# A Greasy Surface Among Charges: Fitting a Minibinder to an Hsp90-Activator-Like Domain

The target is an Activator of Hsp90 ATPase homologue 1/2-like C-terminal domain-containing protein from Exiguobacterium. Its binding site poses a mixed chemical problem. Strands present oily side chains, which favor nonpolar partners, but acidic and basic groups stand among them, and each of these needs a partner of opposite charge or at least no clash. A binder must therefore be greasy in some places and charged in others.

The binder is a 90-residue minibinder that meets the site with its second strand and its second and third helices. Every structure and every outcome below is computed; nobody has measured binding here.

Target sequence: MLDNFLMISSTISAPIETVWRLWTEPQHMMQWYRSSNGWYTTHVENELMEQGHFKSRMQREGSPTYVEYLGTYQEVSPLEHLRYQLEDGRLVEVMFIPLRHRTKVIEIFEDDQVNDPDAQRASWQSILDRFTTYVEAGNYTLVDQLNP

Starting design: MEHLDDFEEELLREFVRKLEKYLKEGGESVNVGVPEGDDDVYFIVLRGNGIKLSLEFSPEEFEEIDDASAKKLARFFLKALREIRKKSSR

Co-folded model of the target and the binder:
């Protein structure tokens, strides 16, 4: 019964066009792509196309340690769907569903087969929740002004 | 289901029926279920072929979900399941 894939979601009070842009633009990814335990993104590259690559480098304040999340897109369907493969071979699917006043974001990702599945879900969910907060707080308009 | 009004409950049932139908038409033998007994959170659960996925919904989301959303979700799951199968066949 235990599957090799985990699913998380969030419903975000914003139109799908805003959600998609803030999900995919590097200047915004640098703001929200962080975990609850103090890691932050210091560098983002996002070639948003089939066979394009993305890289997110995360560091923790006061530590020389960093982690890179690298991936290669297999599908990019604007305002709808992303599929990419992480450097370790794990598949990730992201879906954007427009609701009347909101957007539902769904992520399916492959279990790393090493860590507890609930801990993995919690870690990925915390990042998705931070994205939700970033979008809903509206601070992205300031980021847009600073990174025209 | 008692914490949904009759209209929301009908929308949920139609959504589930369509999702399961589209998944079966796409060649997947998965079941769609909704656990009972939680007033604030509902789960659409997909089970089958060694896969279990749970998608969380709040009651107010059922008023915002339409037939197009059910079809998009089914298409998403069909695409995802196909990719999972390709990887598993290695």
């Amino acid at each position: 019964m235990l599957d090799n894939f985990l699913m998380i979601s969030s419903t975000i009070s914003a139109p799908i066009e805003t959600v998609w842009r803030l999900w995919t633009e590097p200047q915004h990814m640098m703001q929200w792509y962080r975990s609850s335990n103090g890691w932050y993104t210091t560098h983002v590259e996002n070639e948003l196309m089939e066979q394009g690559h993305f890289k997110s480098r995360m560091q923790r304040e006061g530590s020389p340690t960093y982690v890179e999340y690298l991936g290669t897109y297999q599908e990019v369907s604007p305002l709808e769907h992303l599929r990419y493969q992480l450097e370790d071979g794990r598949l990730v699917e992201v879906m954007f569903i427009p609701l009347r006043h909101r957007t539902k974001v769904i992520e399916i990702f492959e279990d790393d087969q090493v860590n507890d599945p609930d801990a993995q879900r919690a870690s990925w969910q915390s990042i998705l929740d931070r994205f939700t907060t970033y979008v809903e707080a509206g601070n992205y308009t300031l980021v847009d002004q600073l990174n025209p | 289901m008692e914490h949904l009004d009759d209209f929301e409950e009908e929308l949920l049932r139609e959504f589930v029926r369509k999702l399961e139908k589209y998944l079966k038409e796409g060649g997947e033998s998965v079941n769609v279920g909704v656990p009972e007994g939680d007033d604030d959170v509902y789960f659409i659960v997909l089970r089958g072929n060694g896969i279990k996925l749970s998608l969380e919904f709040s009651p107010e989301e059922f008023e915002e979900i339409d037939d197009a959303s059910a079809k998009k979700l089914a298409r998403f799951f069909l695409k995802a399941l196909r990719e999972i199968r390709k990887k598993s066949s290695r």

On the target, Phe5, Met7, Met95, Ile97, Ile106 and Ile108 supply much of the oily surface. Glu75, Glu80 and Glu110 are acidic, while Arg83, Arg100, Arg102 and Lys104 are basic. Each round applies its mutations to the template, meaning the best design so far. The starting design is the first template.

## Round 1: Phe76→Asn and Ser88→Leu

Both positions lie on the binder's helix 3. Phe76 rests against the target's His81, Glu93, Met95, Ile106 and Ile108. Ser88 has no steady target contact.

The pair is expected to enhance affinity, and it becomes the new template. Asn76 keeps contact with His81 and Met95, and its side chain hydrogen-bonds to the backbone of the target's Glu80. Leu88 now touches the target's Asn4. A likely reason is that the polar Asn can form a hydrogen bond that Phe cannot, although the round does not separate the two mutations.

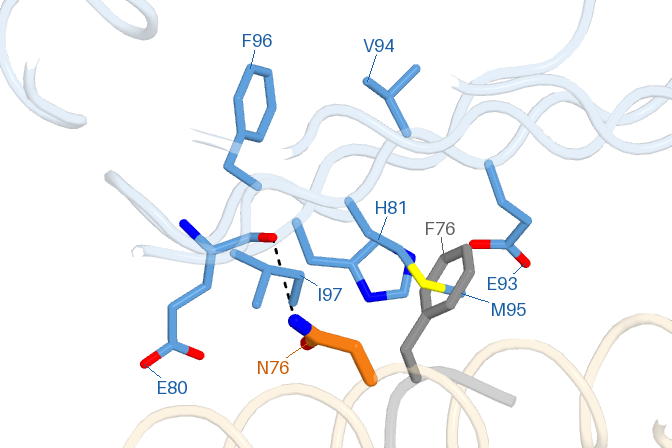
Close-up of Phe76→Asn, with the old side chain in gray, the new one in orange and target residues including Glu80, His81 and Met95 in blue. The close-ups each come from a single predicted structure, whose polar contacts are dashed; the description keeps to bonds found in a majority of the models.

## Round 2: Lys72→Leu and Lys87→Arg

Both mutations are again on helix 3. In the template, the Lys72 side chain hydrogen-bonds to the backbone of the target's Leu79 and lies against Glu80 and Pro98. Lys87 touches the target's Phe5 and Leu91, hydrogen-bonds to the backbone of Gly89 and forms a salt bridge with Glu110.

By the score, the double mutant is superior, and it replaces the template. Leu72 gives up the hydrogen bond but adds contact with the target's Ile97. Arg87 retains every listed contact of Lys87. The gain may reflect a nonpolar side chain suiting Ile97 and Pro98; the contacts show no distinct advantage for Arg.

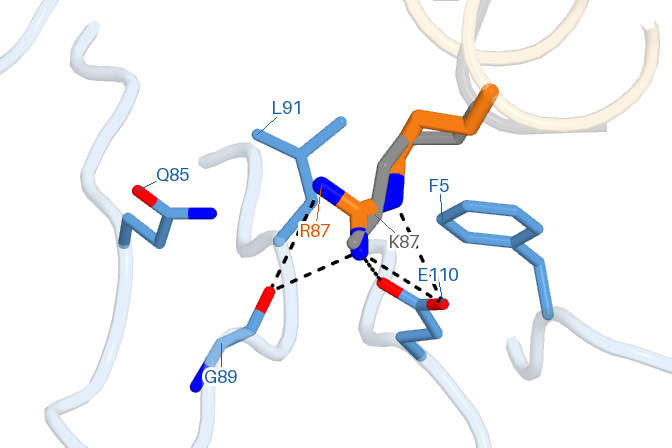
Close-up of Lys87→Arg with the target's Phe5, Gly89, Leu91 and Glu110.

## Round 3: Leu55→Tyr and Glu61→Asp

Leu55, on strand 2, nestles against the target's Met7, Lys104 and Ile106. Glu61, on helix 2, hydrogen-bonds to the target's Thr11, touches Thr11 and Leu99, and pairs with Lys104 in a salt bridge.

The calculation strongly disfavors this combination, so the template stays. Tyr55 contacts the target's Met7 and Ser9 but no longer Lys104 or Ile106. Asp61 preserves the hydrogen bond and salt bridge without the packing. Nearby, the binder's Glu56 loses its backbone hydrogen bond to Lys104. Tyr is larger and more polar than Leu, which may suit this oily spot poorly, but the round does not isolate it.

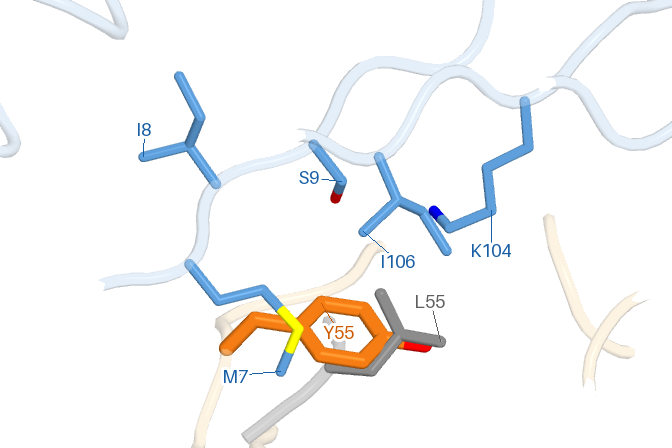
Close-up of Leu55→Tyr with the target's Met7, Ser9, Lys104 and Ile106.

## Round 4: Leu55→Tyr and Phe57→Met

Leu55 has the same three target neighbors as before: Met7, Lys104 and Ile106. Phe57, also on strand 2, lies against the target's Lys104.

This variant scores below the template, which is kept. Tyr55 here holds all three of Leu55's contacts, while Met57 makes only slight contact with Lys104. Since Tyr55 keeps its neighbors, lost contact there cannot account for the result; its added polarity remains a possible cause, as does the change at 57.

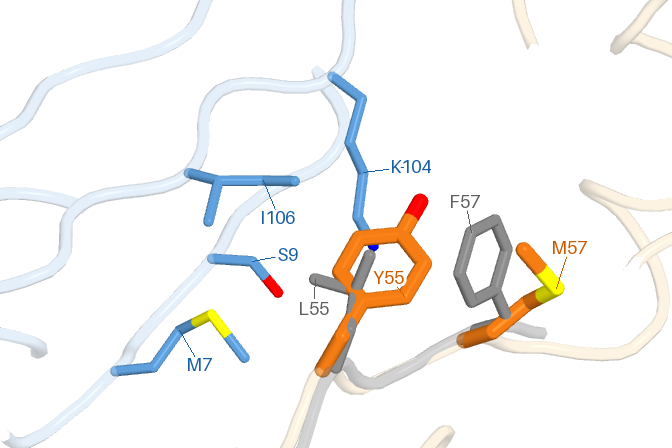
Close-up of Leu55→Tyr and Phe57→Met with the target's Met7, Ser9, Lys104 and Ile106.

## Round 5: Glu64→Asp and Glu83→Ala

Glu64, on helix 2, touches the target's Leu99 and Arg100, shares a backbone-to-backbone hydrogen bond with Arg100, and forms a salt bridge with Arg102. Glu83, on helix 3, leans on the target's Arg83.

The score hardly moves, and the template is unchanged. Asp64 still touches Leu99 and Arg100 and forms salt bridges with both Arg100 and Arg102, though the backbone hydrogen bond is gone. Ala83 still touches Arg83. Keeping a negative charge at 64 plausibly explains why so little changes.

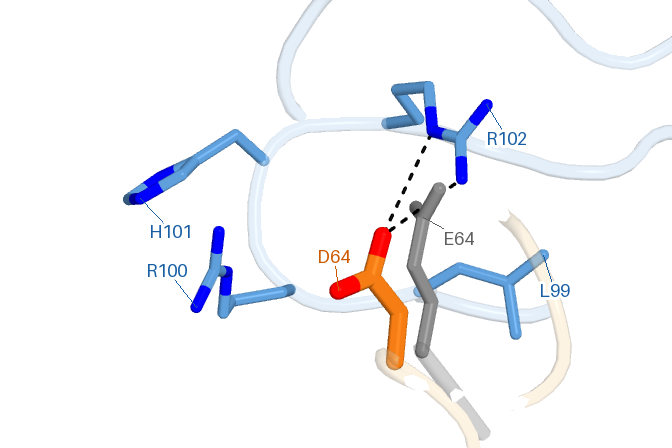
Close-up of Glu64→Asp with the target's Leu99, Arg100 and Arg102.

## Round 6: Leu53→Val and Glu64→Arg

Leu53, on strand 2, sits against the target's Met7 and Ile108. Glu64 makes the Leu99, Arg100 and Arg102 contacts described in the previous round.

The pair is expected to reduce affinity greatly, and the template remains in place. Val53 touches only Met7. Arg64 lies against the target's Leu99 and Arg102, placing positive charge beside positive charge where a salt bridge had been. That repulsion is a plausible cause, with the smaller Val a possible contributor.

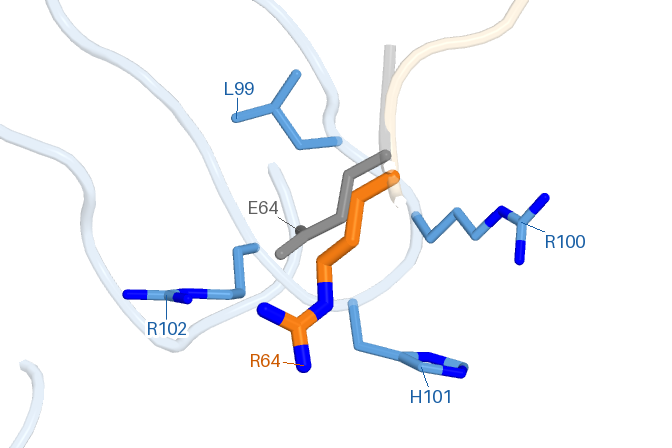
Close-up of Glu64→Arg with the target's Leu99, Arg100 and Arg102.

## Round 7: Glu61→Arg and Arg87→Lys

Glu61 hydrogen-bonds to the target's Thr11, touches Thr11 and Leu99, and forms a salt bridge with Lys104. Arg87 touches the target's Phe5 and Leu91, its side chain hydrogen-bonds to the backbone of Gly89, and it pairs with Glu110.

Far inferior by the score, this double mutant is set aside. Arg61 touches Thr11 but now sits near the target's Arg102, a like charge, and has lost the salt bridge with Lys104. Lys87 keeps the Gly89 and Glu110 interactions but not the contacts with Phe5 and Leu91. The charge reversal at 61 probably matters, though the two effects cannot be separated.

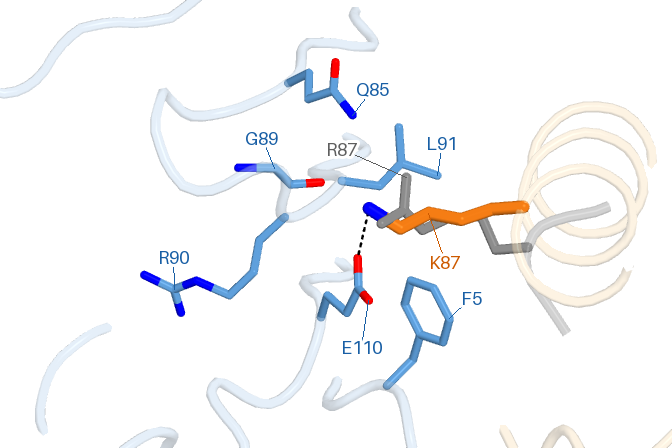
Close-up of Arg87→Lys with the target's Phe5, Gly89, Leu91 and Glu110.

## Round 8: Leu55→Tyr, Phe57→Leu and Lys79→Arg

Leu55 and Phe57 have the target contacts given in Round 4. Lys79, on helix 3, touches the target's Glu75 and His81 and forms a salt bridge with Glu75.

The triple mutant scores far below the template, which stands. Tyr55 retains its three neighbors, and Leu57 only grazes Lys104. Arg79 forms salt bridges with both Glu75 and Glu80 and still touches His81. Elsewhere, the binder's Asn76 loses its hydrogen bond to the Glu80 backbone. The extra salt bridge evidently does not rescue the design, and the contacts do not fully explain so large a drop.

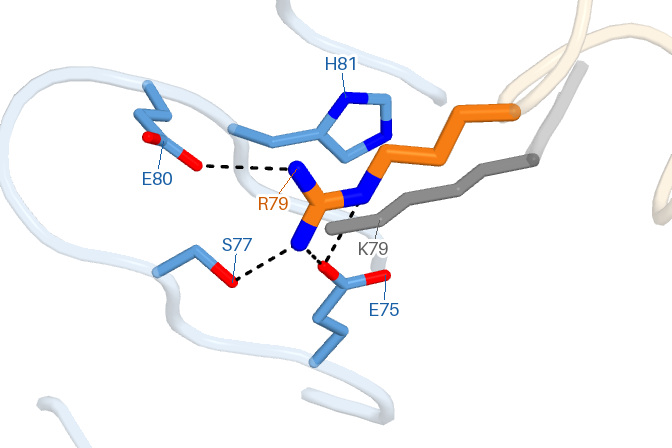
Close-up of Lys79→Arg with the target's Glu75, Glu80 and His81.

## Round 9: Leu53→Asp and Leu73→Glu

Leu53 rests on the target's Met7 and Ile108. Leu73, on helix 3, rests on the target's Ile97.

The calculation disfavors the pair by a wide margin, leaving the template as it was. The modelled complex is too uncertain for either new side chain's contacts to be read. Both mutations put negative charge where a nonpolar side chain met nonpolar target residues, a likely reason for the loss.

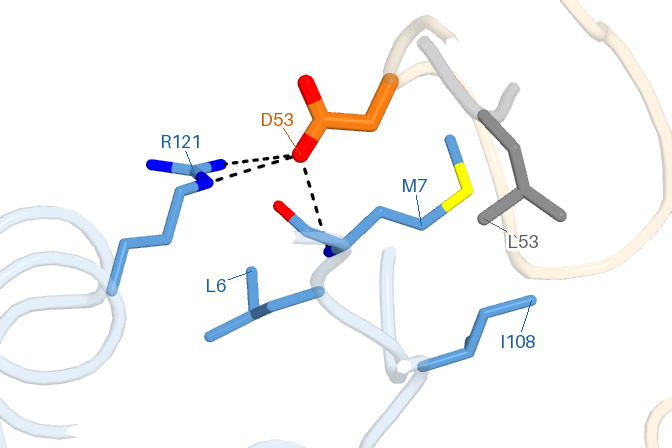
Close-up of Leu53→Asp with the target's Met7 and Ile108.

## Round 10: Arg75→Lys and Leu88→Val

Arg75, on helix 3, forms a salt bridge with the target's Glu80. Leu88, near the end of the same helix, touches the target's Leu2.

This version is about level with the template, which is retained. Lys75 makes the same salt bridge, and Val88 touches the target's Phe5 instead of Leu2. Both swaps preserve character, positive for positive and nonpolar for nonpolar, which fits the small effect.

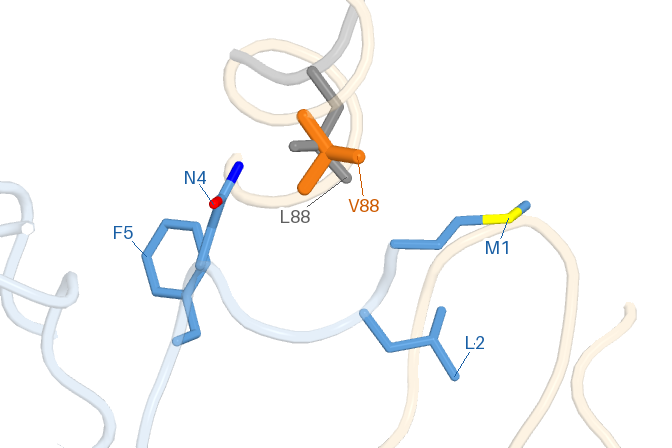
Close-up of Leu88→Val with the target's Leu2, Asn4 and Phe5.

## Round 11: Ile51→Val and Glu83→Ala

Ile51, on strand 2, has no steady contact with the target. Glu83 leans on the target's Arg83.

Predicted affinity is essentially unchanged, and so is the template. Val51 also lacks a steady target contact, and Ala83 still touches Arg83. With one residue away from the interface and the other keeping its neighbor, a near-neutral result is unsurprising.

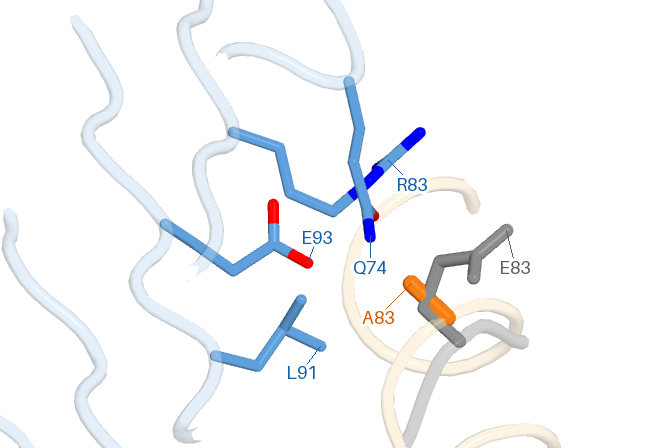
Close-up of Glu83→Ala with the target's Arg83, Leu91 and Glu93.

## Round 12: Phe57→Met, Arg75→Lys and Phe77→Leu

Phe57 lies against the target's Lys104, and Arg75 forms a salt bridge with Glu80. Phe77, on helix 3, touches the target's Met7, Met95 and Ile108.

The trio is favored by the calculation and becomes the template. Met57 has only slight contact with Lys104, Lys75 keeps its salt bridge, and Leu77 touches Met95 alone. The listed contacts shrink, so they do not explain the gain, and no single mutation can be credited.

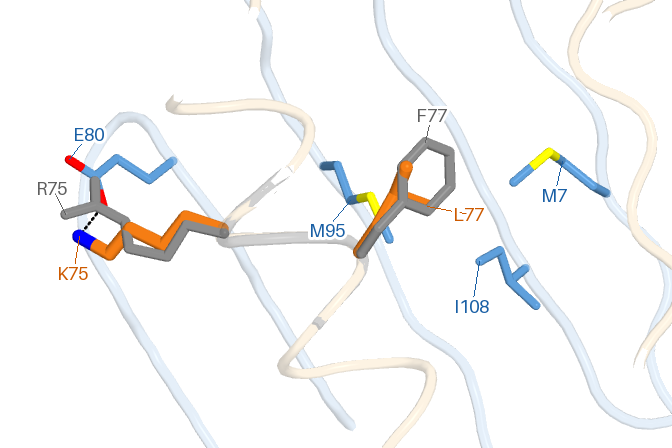
Close-up of Phe77→Leu and Arg75→Lys with the target's Met7, Glu80, Met95 and Ile108.

## Round 13: Glu61→Asp and Ser69→Gly

Glu61 hydrogen-bonds to the target's Thr11, touches Thr11, Leu99 and Lys104, and forms a salt bridge with Lys104. The side chain of Ser69, on helix 3, hydrogen-bonds to the backbone of the target's Pro98.

The two variants are nearly tied, and the template carries on. Asp61 keeps the Thr11 hydrogen bond and forms salt bridges with Arg102 and Lys104. Gly69 has no side chain to hydrogen-bond and just grazes Ile97. Retained negative charge at 61 may offset what is lost.

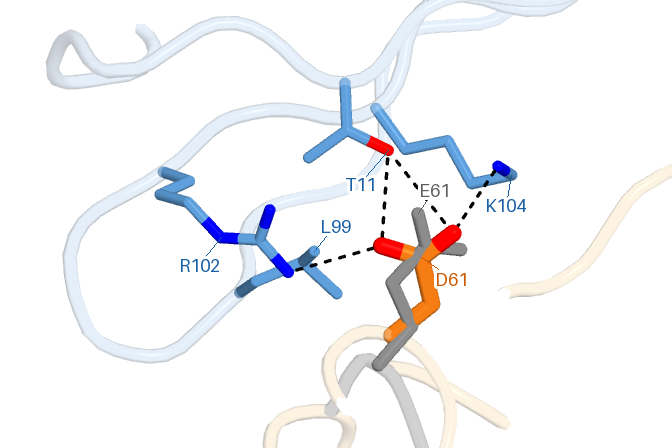
Close-up of Glu61→Asp with the target's Thr11, Leu99, Arg102 and Lys104.

## Round 14: Leu55→Tyr, Glu63→Ile and Glu64→Asp

Leu55 touches the target's Met7, Lys104 and Ile106. On helix 2, Glu63 makes a backbone hydrogen bond to Arg100, while Glu64 touches Leu99 and Arg100 and forms a salt bridge with Arg102.

These mutations are expected to reduce affinity severely; the template is not replaced. Tyr55 loses Ile106, Ile63 has no steady target contact, and Asp64 keeps Arg100 and the Arg102 salt bridge but not Leu99. Exchanging a charged Glu for a nonpolar Ile near basic residues may contribute, but three changes are entangled.

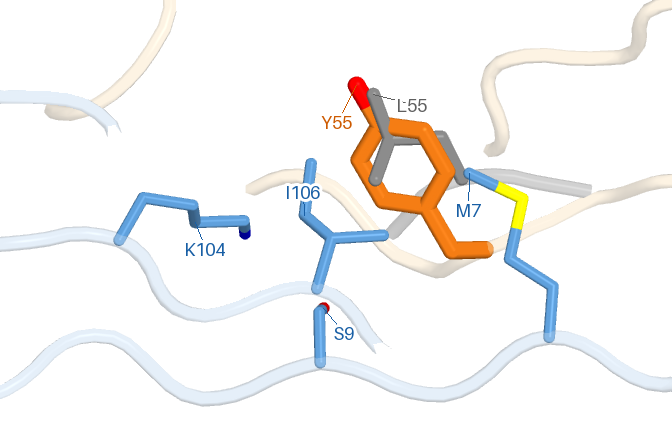
Close-up of Leu55→Tyr with the target's Met7, Ser9, Lys104 and Ile106.

## Round 15: Leu72→Gln and Leu88→Arg

Leu72 touches the target's Glu80 and Ile97. Leu88 touches the target's Asn4.

The double mutant is inferior by the score, and the template holds. The Gln72 side chain hydrogen-bonds to the backbone of the target's Phe96 but loses Leu72's packing. Arg88 touches Leu2. Replacing two nonpolar side chains with polar ones probably costs more than the new hydrogen bond returns.

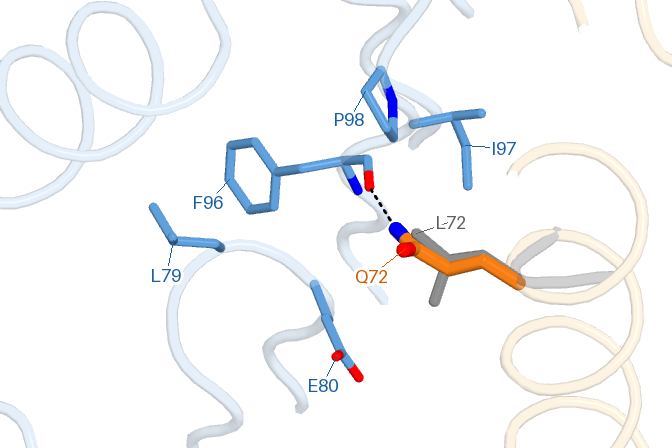
Close-up of Leu72→Gln with the target's Glu80, Phe96 and Ile97.

## Round 16: Glu61→Asp, Leu77→Glu and Glu83→Asp

Glu61 has the target contacts listed in Round 13. Leu77 touches the target's Met95, and Glu83 touches Arg83.

The result lies far below the template, which survives. The model is too unsure of the complex to show what the new residues touch. A negative charge at 77, facing nonpolar Met95, is the likeliest liability, though the design does not test it alone.

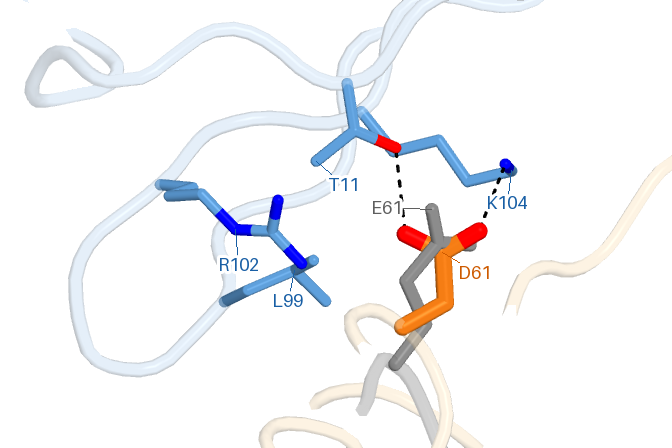
Close-up of Glu61→Asp with the target's Thr11, Leu99, Arg102 and Lys104.

## Round 17: Ile65→Tyr and Leu73→Arg

Ile65, in a loop, touches the target's Leu99. Leu73 touches the target's Ile97.

The calculation heavily disfavors the pair, and the template is kept. No reliable contacts can be read from the modelled complex. Positive charge at 73, against nonpolar Ile97, is a plausible cause; the larger, more polar Tyr65 may add to it.

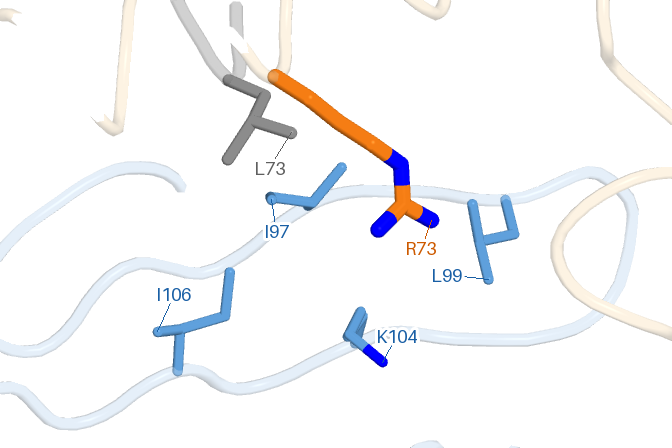
Close-up of Leu73→Arg with the target's Ile97, Leu99 and Lys104.

## The Best Design

The template from Round 12 is the overall best and scores far above the starting design. It carries Phe57→Met, Lys72→Leu, Arg75→Lys, Phe76→Asn, Phe77→Leu, Lys87→Arg and Ser88→Leu.

Final design: MEHLDDFEEELLREFVRKLEKYLKEGGESVNVGVPEGDDDVYFIVLRGNGIKLSLEMSPEEFEEIDDASAKLLAKNLLKALREIRKRLSR

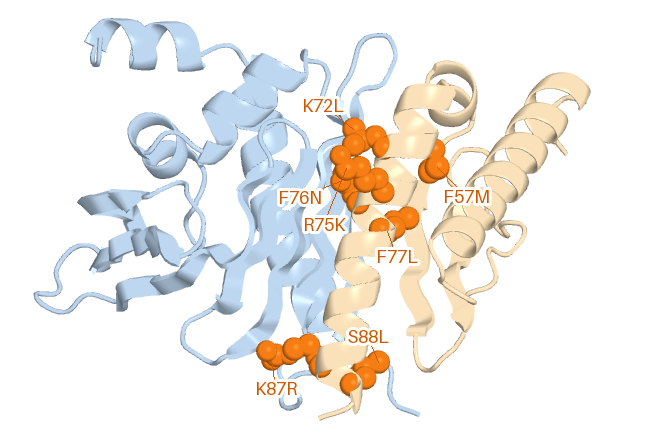
The whole final complex, with the target in pale blue, the binder in pale orange and the side chains that differ from the starting design as orange spheres.

## What This Target Wants from a Binder

The predictions favor nonpolar side chains at binder positions 53, 55, 72, 73 and 77, facing the target's oily strand residues and Ile97. Charge at 53, 73 or 77 appears only in steep losses, and Tyr55 appears only in designs that score worse, though always with other mutations. Leu is a sound choice at all five. Position 88 also seems to prefer a nonpolar residue, with Leu and Val about equal.

Negative charge suits 61 and 64, near the target's Lys104, Arg100 and Arg102. Asp can stand in for Glu at either position in some combinations, whereas Arg at either accompanies a large loss. Positive charge suits 75, opposite Glu80, where Lys and Arg both serve, and 87, opposite Glu110, where Arg seems the better choice. Asn76 offers a hydrogen bond to the Glu80 backbone. Glu83 looks dispensable, since Ala there leaves the score nearly level.

What to avoid, then, is charge against the oily patch and like charge beside the basic residues. Counting contacts is not enough: the Round 12 gain came with fewer of them. Because every round combined mutations, these lessons are best read as predicted tendencies to be tested one residue at a time.